The target was the adenylate cyclase CyaB from Aeromonas hydrophila: SSQHFQGRFEVEFKYRLSDVDAFTCALAALNPEVMLEDNQEQDSYFDTPEHSLAAEGKSLVIRTMQPSGIQLWIVKGPEADRCEAVNITDADKAASMLRTLGYRQVLAISKRRSIYFVGPFHVTRDHLEGIGDFAELAIMTDDEALLPDYRQQLQDLATRLGLSSAQLETRSYRTLCEQSLTLNSEKVPS

The starting design was a minibinder of 89 residues: MIDTRGKELIAEVELGGRRVRFYARKEGDEVVVAESRDPDDPVTITRANMESAMEAVMIMVQRNNPAAGEFELLFAHAKVRAAVEELLR

Predicted complex (target, then binder):
Amino acid sequence: SSQHFQGRFEVEFKYRLSDVDAFTCALAALNPEVMLEDNQEQDSYFDTPEHSLAAEGKSLVIRTMQPSGIQLWIVKGPEADRCEAVNITDADKAASMLRTLGYRQVLAISKRRSIYFVGPFHVTRDHLEGIGDFAELAIMTDDEALLPDYRQQLQDLATRLGLSSAQLETRSYRTLCEQSLTLNSEKVPS
Amino acid sequence: MIDTRGKELIAEVELGGRRVRFYARKEGDEVVVAESRDPDDPVTITRANMESAMEAVMIMVQRNNPAAGEFELLFAHAKVRAAVEELLR
Repeated sequence: SSQHFQGRFEVEFKYRLSDVDAFTCALAALNPEVMLEDNQEQDSYFDTPEHSLAAEGKSLVIRTMQPSGIQLWIVKGPEADRCEAVNITDADKAASMLRTLGYRQVLAISKRRSIYFVGPFHVTRDHLEGIGDFAELAIMTDDEALLPDYRQQLQDLATRLGLSSAQLETRSYRTLCEQSLTLNSEKVPS
Repeated sequence: MIDTRGKELIAEVELGGRRVRFYARKEGDEVVVAESRDPDDPVTITRANMESAMEAVMIMVQRNNPAAGEFELLFAHAKVRAAVEELLR
């Protein structure tokens, strides 16, 4: 059953990993089910020249994956936990259509992702090129009333994995990558 | 049409609200995989072509199941790949 992926609502916490091996050992001790290992993901973010999607708290993303070949059109926001995706079969054509409509690519993110299940929870280990390593702990549900309890359970799981609140990362990968580009641009000698 | 003679059910998943089944049979150094909705167009998988063959499986799955979500597709990929790797062992 794919019950792990059913639900309109998601609770998620992200942590920066300074010791990936320690995290991996702690996770292994929980006897996780392996869903996916080393999925390569390329995210292309699109927006108008006026940045109107970002101004509304939205993201429009075309994601391609290797080795699966899965391609997705993803819209995030405006609510912080809202994410809708639909599969597509020609990401290059989709990007071309967006450019015709006046959108432009504003960011590209490359990451390697592994996903595990610990009971009903998703445990994701990510490596972002040029940025670093992260863990995401998440659960999905159709029952909004369960979100507060799930938040507590995810925090308890984080403790079992050796993750502390000091490692909590509240910035999206988009924000982290945008900030990294700005810092690298400012460091280039004139 | 997939023929279940000598083929086994290797995965049953939900994709876009529909139950989808995958069947496979080992034929020498090859594994032949078919999806229940496209039984006459199986994909042949070997150790040498694993990545490109699995990509072909997922293109077929996406085409046949346009309402499938991201994690449903990833889960289907993981289940089928794991079963194929076991059959090739």

The site on the target lay mostly across strands, which carried Met35, Leu36, Met65, Ile70, Asn87, Ile115 and Phe117. A helix contributed Phe5, and a loop Pro67 and Ser68. Every structure here was predicted, and every binding outcome was computed from those structures rather than measured. Each mutant was built on the best binder so far, which we'll call the reference, and compared with it.

## Mutant 1

Introducing phenylalanine 71 to arginine and leucine 74 to alanine lowered predicted binding. Neither this mutant nor the starting design could be placed reliably on the target, so contacts offered no explanation.

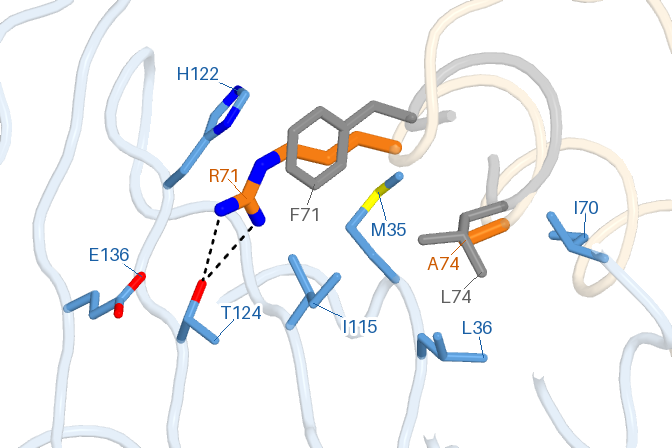
Phenylalanine 71 to arginine and leucine 74 to alanine, with old side chains gray, new ones orange, and target residues, including Met35 and Ile115, blue. These views use one predicted model apiece and draw its polar contacts as dashes; the text counts only contacts that most of the models share.

## Mutant 2

With isoleucine 59 to lysine, phenylalanine 71 to methionine and phenylalanine 75 to tyrosine, the mutant's predicted affinity increased. Now the binder had a credible position: Met71 and Tyr75 both lay against target Phe5 and Met35, with Met71 also reaching Ile115. Lys59 found no lasting partner. Flexible methionine may have suited this hydrophobic patch, though no substitution was tested alone. All three were carried forward.

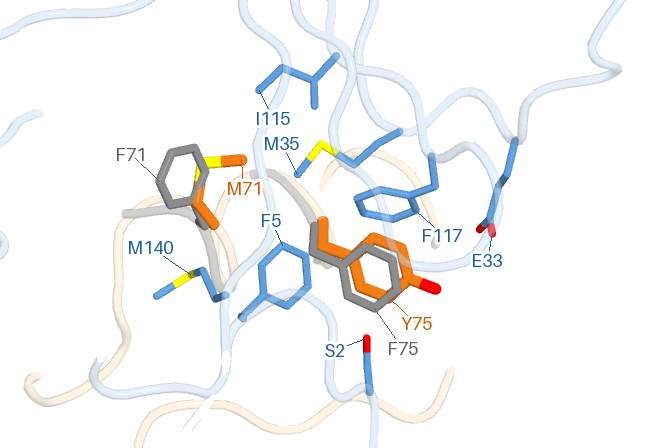
Phenylalanine 75 to tyrosine and phenylalanine 71 to methionine, near target Phe5, Met35 and Ile115.

## Mutant 3

As long as methionine 71 to leucine, tyrosine 75 to histidine and arginine 81 to lysine were included, the binder was expected to track the reference closely. Leu71 lost target Ile115 and His75 lost Met35, but both still covered Phe5, which perhaps sufficed. The reference stayed.

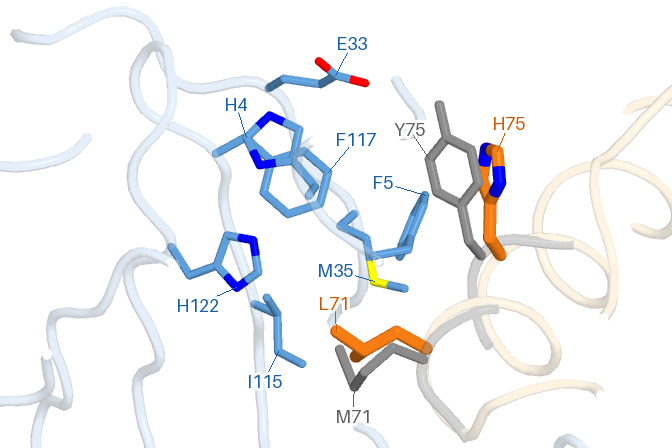
Methionine 71 to leucine and tyrosine 75 to histidine, beside target Phe5 and Met35.

## Mutant 4

Glutamate 14 to proline and histidine 77 to tyrosine on the binder: predicted binding sharply up. Pro14 met target Phe5, where glutamate had made no stable contact. Tyr77 kept histidine's contact with target Ser68 and extended to Leu36. Either could have helped by burying more nonpolar surface, and both entered the reference.

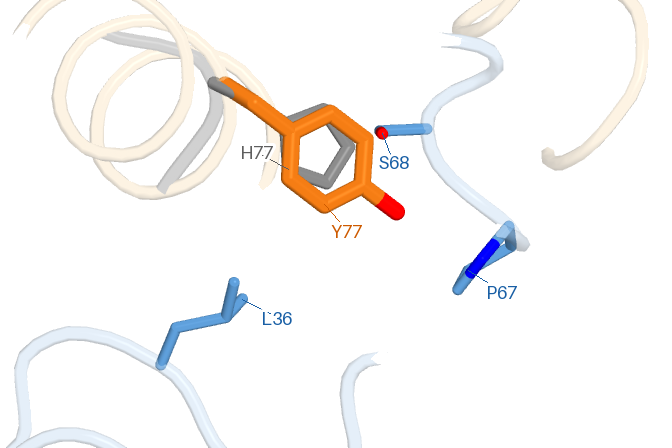
Histidine 77 to tyrosine, with target Leu36, Pro67 and Ser68.

## Mutant 5

Two changes were made: glutamate 55 to serine and tyrosine 75 to phenylalanine. The computed outcome was essentially no change. Ser55 hydrogen-bonded to the target backbone from Pro67 to Gly69, and Phe75 added target Phe117. The binder's Pro14 and Pro66 lost contacts, however, possibly cancelling those gains. Neither substitution was kept.

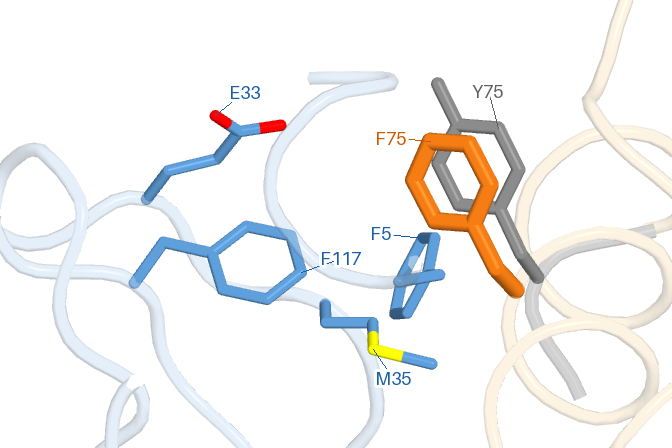
Tyrosine 75 to phenylalanine, among target Phe5, Met35 and Phe117.

## Mutant 6

Introducing methionine 71 to phenylalanine and tyrosine 75 to leucine weakened modelled binding. Both old side chains had touched target Phe5 and Met35. Now Phe71 missed Met35 and Leu75 missed Phe5, while the binder's Pro14 and Glu72 also left Phe5. Being hydrophobic was apparently not enough without the shape to match.

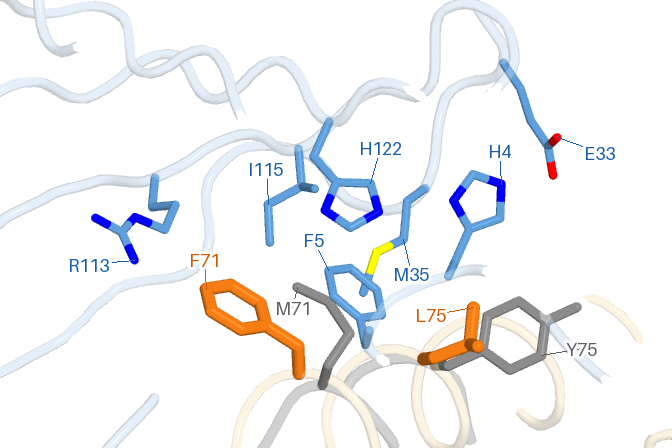
Methionine 71 to phenylalanine and tyrosine 75 to leucine, near target Phe5, Met35 and Ile115.

## Mutant 7

For the mutant with glutamate 55 to alanine, alanine 56 to glutamate and alanine 82 to arginine, predicted affinity rose. The long Arg82 donated hydrogen bonds to the backbone of target Val34 and Met35, which alanine's side chain could not do. Ala55 only grazed the target's Pro67 loop, and Glu56 stayed clear. The new bonds, the removal of Glu55, or both may have helped. All three substitutions were retained.

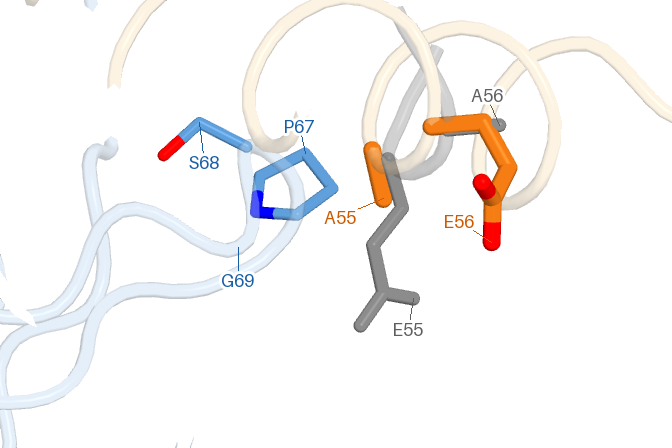
Glutamate 55 to alanine and alanine 56 to glutamate, by target Pro67, Ser68 and Gly69.

## Mutant 8

With glutamate 51 to arginine, methionine 71 to phenylalanine and alanine 78 to glutamate included, the binder was predicted to fall far below the reference. Glu78 brought its negative charge close to target Glu37, a likely repulsion. The binder's Gln62 also lost its hold on target Ile70, Gln71 and Asn87. Phe71 reached target His122, evidently without making up the difference.

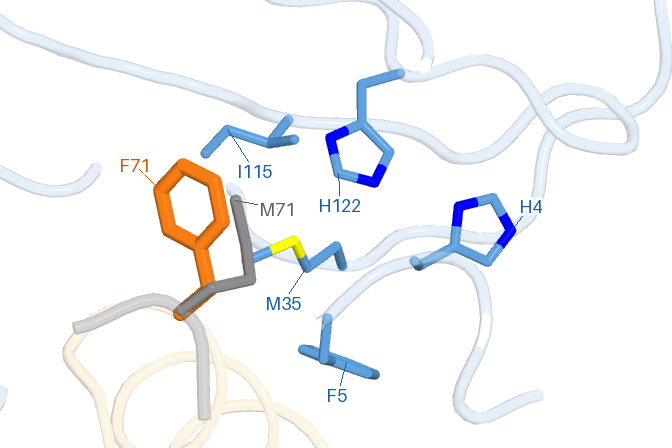
Methionine 71 to phenylalanine, among target Phe5, Met35, Ile115 and His122.

## Mutant 9

Glutamate 51 to aspartate and glycine 69 to serine on the binder: computed binding slightly up. Asp51 still rested on target Pro67, and Ser69 had no consistent partner. Target Met35 traded the binder's Met71 for Leu74 and Ala78, and binder Gln62 lost its hydrogen bond to target Asn87. These shifts did not clearly explain the small gain, but this became the reference.

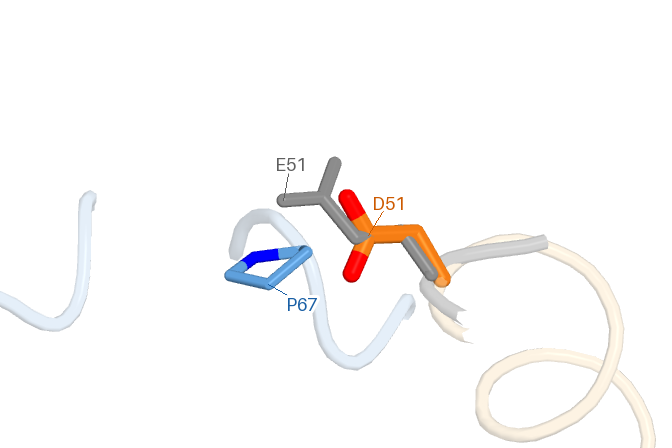
Glutamate 51 to aspartate, beside target Pro67.

## Mutant 10

The next changes were proline 14 to phenylalanine and alanine 55 to asparagine. The predicted outcome was a steep decline. Phe14 lay against target Gln6 instead of Phe5, and binder Glu72 lost Phe5 too. Asn55 gained a hydrogen bond to the backbone of target Gly69, but the disturbance around Phe5 may have outweighed it.

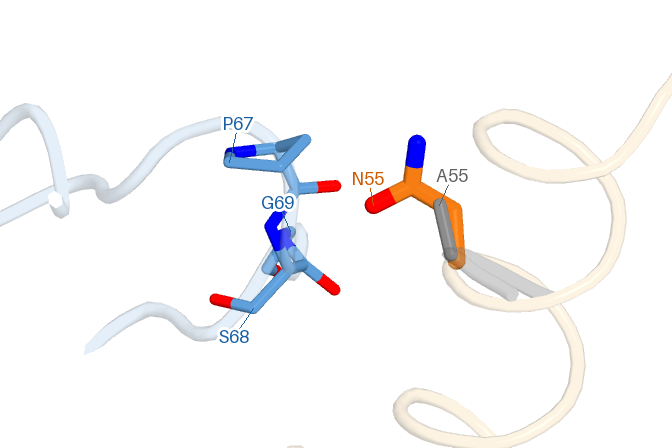
Alanine 55 to asparagine, with target Pro67, Ser68 and Gly69.

## Mutant 11

Introducing glutamate 30 to arginine, serine 52 to glutamate and alanine 55 to glutamate reduced predicted binding. Of the three, only Glu55 touched the target, at Ser68 and Gly69. Meanwhile, the binder's Met71 came away from target Ile115 and Phe117. Accommodating glutamate at the loop perhaps cost hydrophobic packing elsewhere.

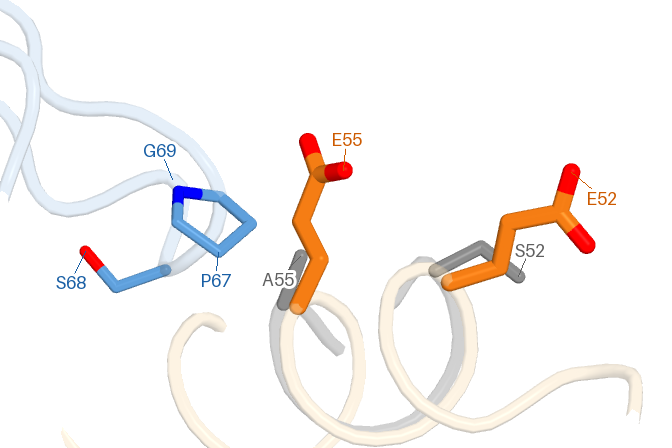
Alanine 55 to glutamate and serine 52 to glutamate, near target Pro67, Ser68 and Gly69.

## Mutant 12

With arginine 5 to tyrosine and arginine 19 to glutamate, the mutant's computed affinity was maintained. Neither position engaged the target before or after, which fitted that result, although binder Met71 lost target Ile115. The reference was unchanged.

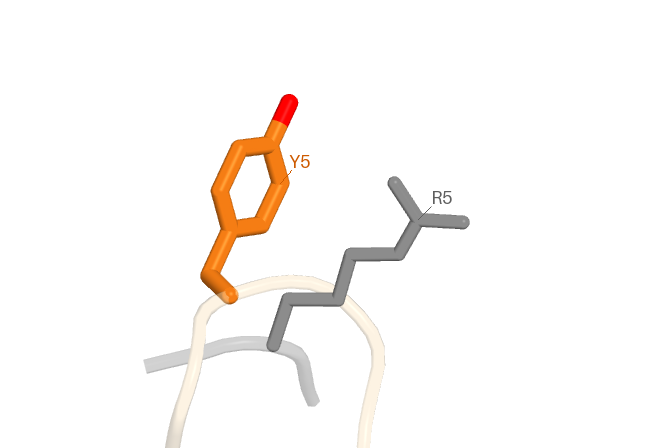
Arginine 5 to tyrosine, with no target residue close enough to draw.

## Mutant 13

As long as it carried valine 32 to arginine, alanine 55 to glutamate and alanine 78 to arginine, the binder was expected to underperform the reference. Arg32 stayed off the target, while Arg78 hydrogen-bonded to the backbone of target Val34. But Glu55 again leaned on target Ser68 and Gly69, and binder Met71 again lost Ile115 and Phe117. That repetition cast suspicion on the glutamate without isolating it.

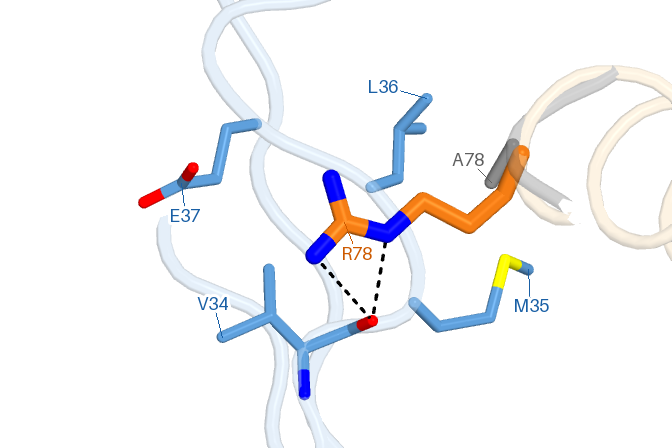
Alanine 78 to arginine, alongside target Val34, Met35, Leu36 and Glu37.

## Mutant 14

Aspartate 51 to isoleucine, methionine 58 to isoleucine and methionine 71 to phenylalanine on the binder: predicted binding far down. Phe71 touched plenty of the hydrophobic patch. Ile58, however, only brushed target Ile70, where methionine had packed, and binder Gln62 lost target Ile70, Gln71 and Asn87. A shorter, branched residue at 58 may have loosened this part of the first helix from the target.

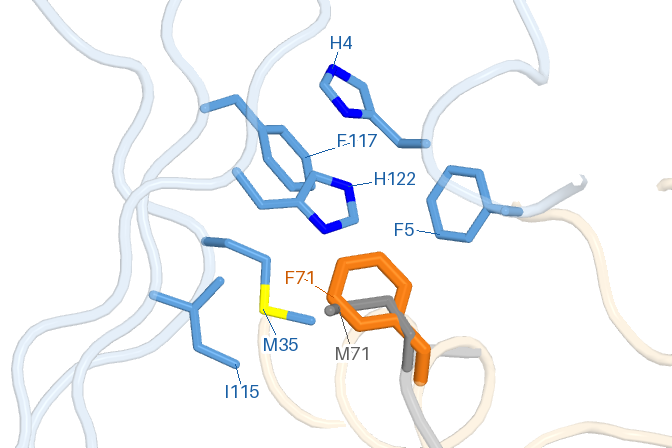
Methionine 71 to phenylalanine, with target His4, Phe5, Met35 and Phe117.

## Mutant 15

Two side chains were shortened: methionine 58 to valine and leucine 74 to valine. The modelled outcome was a large decline. Val58 still reached target Ile70, but Val74 did not, and the binder's Gln62 lost it as well. Valine has less reach and is less comfortable in helices, and either property could have hurt.

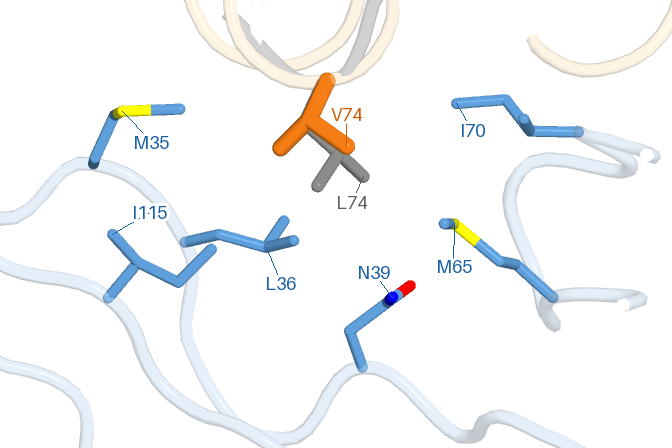
Leucine 74 to valine, among target Met35, Leu36, Met65 and Ile70.

## Mutant 16

Introducing tyrosine 75 to phenylalanine and alanine 78 to valine left predicted binding about intact. Phe75 kept target Phe5 and Met35 while losing Phe117, and Val78 skimmed Met35 and Leu36. As in mutant 5, the tyrosine hydroxyl looked dispensable. Neither substitution was carried forward.

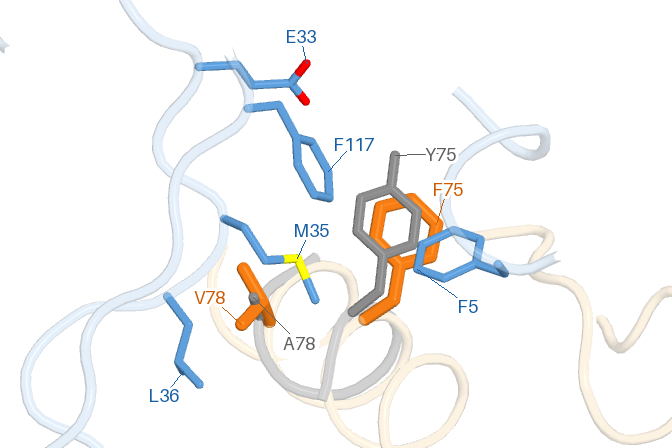
Tyrosine 75 to phenylalanine and alanine 78 to valine, near target Phe5, Met35 and Leu36.

## Mutant 17

For the mutant with alanine 55 to serine, alanine 68 to tryptophan and tyrosine 77 to serine, predicted affinity decreased greatly. Trp68, in a binder loop, spread over target Leu72, Val86 and Asn87. But little Ser77 no longer reached target Leu36, and binder Gln62 lost target Ile70 and the Gln71 backbone. The new packing apparently could not replace the old.

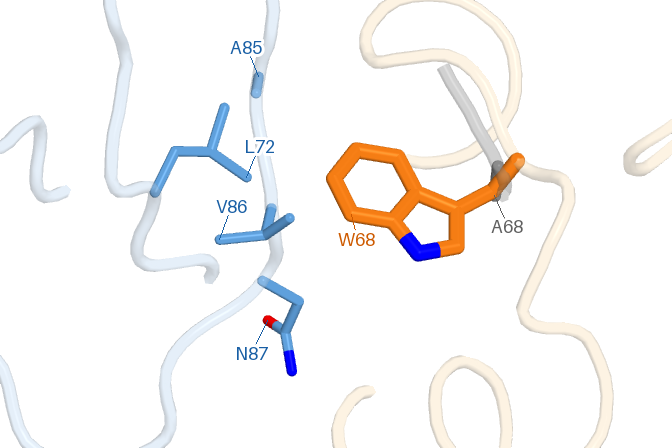
Alanine 68 to tryptophan, beside target Leu72, Val86 and Asn87.

## Mutant 18

With glutamine 62 to isoleucine and alanine 68 to lysine included, the binder was expected to trail the reference. Isoleucine has no side-chain amide, so position 62 lost its hydrogen bond to the backbone of target Gln71, and it also left Ile70. Lys68 hydrogen-bonded to target Asn87, seemingly too little compensation.

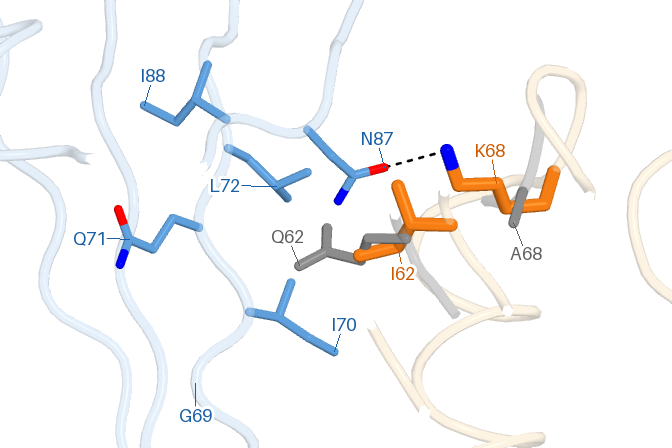
Glutamine 62 to isoleucine and alanine 68 to lysine, with target Ile70, Gln71 and Asn87.

## Mutant 19

Alanine 55 to lysine and asparagine 65 to glutamine on the binder: predicted binding flat. Lys55 hydrogen-bonded to target Gln66 and lay along Pro67 and Gly69, so size alone seemed no obstacle here. Gln65 kept the bond to target Asn87, understandably, since it came from the binder's backbone. The reference stood.

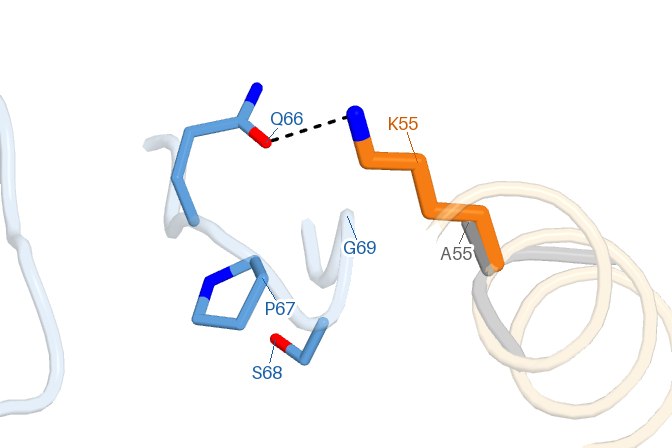
Alanine 55 to lysine, by target Gln66, Pro67 and Gly69.

## What the predictions favored

The best design overall was mutant 9, which accumulated the substitutions of mutants 2, 4, 7 and 9 and was predicted to bind far better than the start: MIDTRGKELIAEVPLGGRRVRFYARKEGDEVVVAESRDPDDPVTITRANMDSAMAEVMKMVQRNNPAASEMELLYAYAKVRRAVEELLR

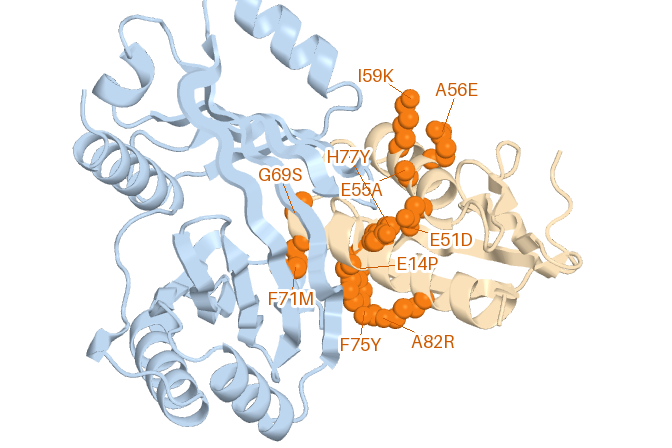
The final complex, with the target pale blue, the binder pale orange, and side chains that differ from the start as orange spheres.

The predictions favored a hydrophobic face on the binder's second helix. Met71 covered target Phe5, Ile115, Phe117 and His122, with Pro14 also meeting Phe5 from a binder strand. Leucine was tolerated at 71, and tyrosine, phenylalanine or histidine served at 75. Leu74 spanned target Met35, Leu36, Met65 and Ile70, while Tyr77 reached Leu36 and Ser68. Position 78 did best small and uncharged.

Around that face, the models favored hydrogen bonds to the target backbone, from Arg82 to Val34 and Met35 and from Gln62 to Gln71. On the first helix, Gln62 and the long, unbranched Met58 both lay against target Ile70, and every mutant that lost that Gln62 contact had weaker predicted binding. The binder's loop backbone at 65 and 66 bonded to target Asn87, and its Glu70, never varied, paired with target Arg63.

Because substitutions always came in groups, the warnings remained inferences. The predictions argued against phenylalanine at 71, glutamate at 55, charge at 78, and shorter side chains at 58, 74 and 77, and against giving up Pro14, Gln62 or the ring at 75.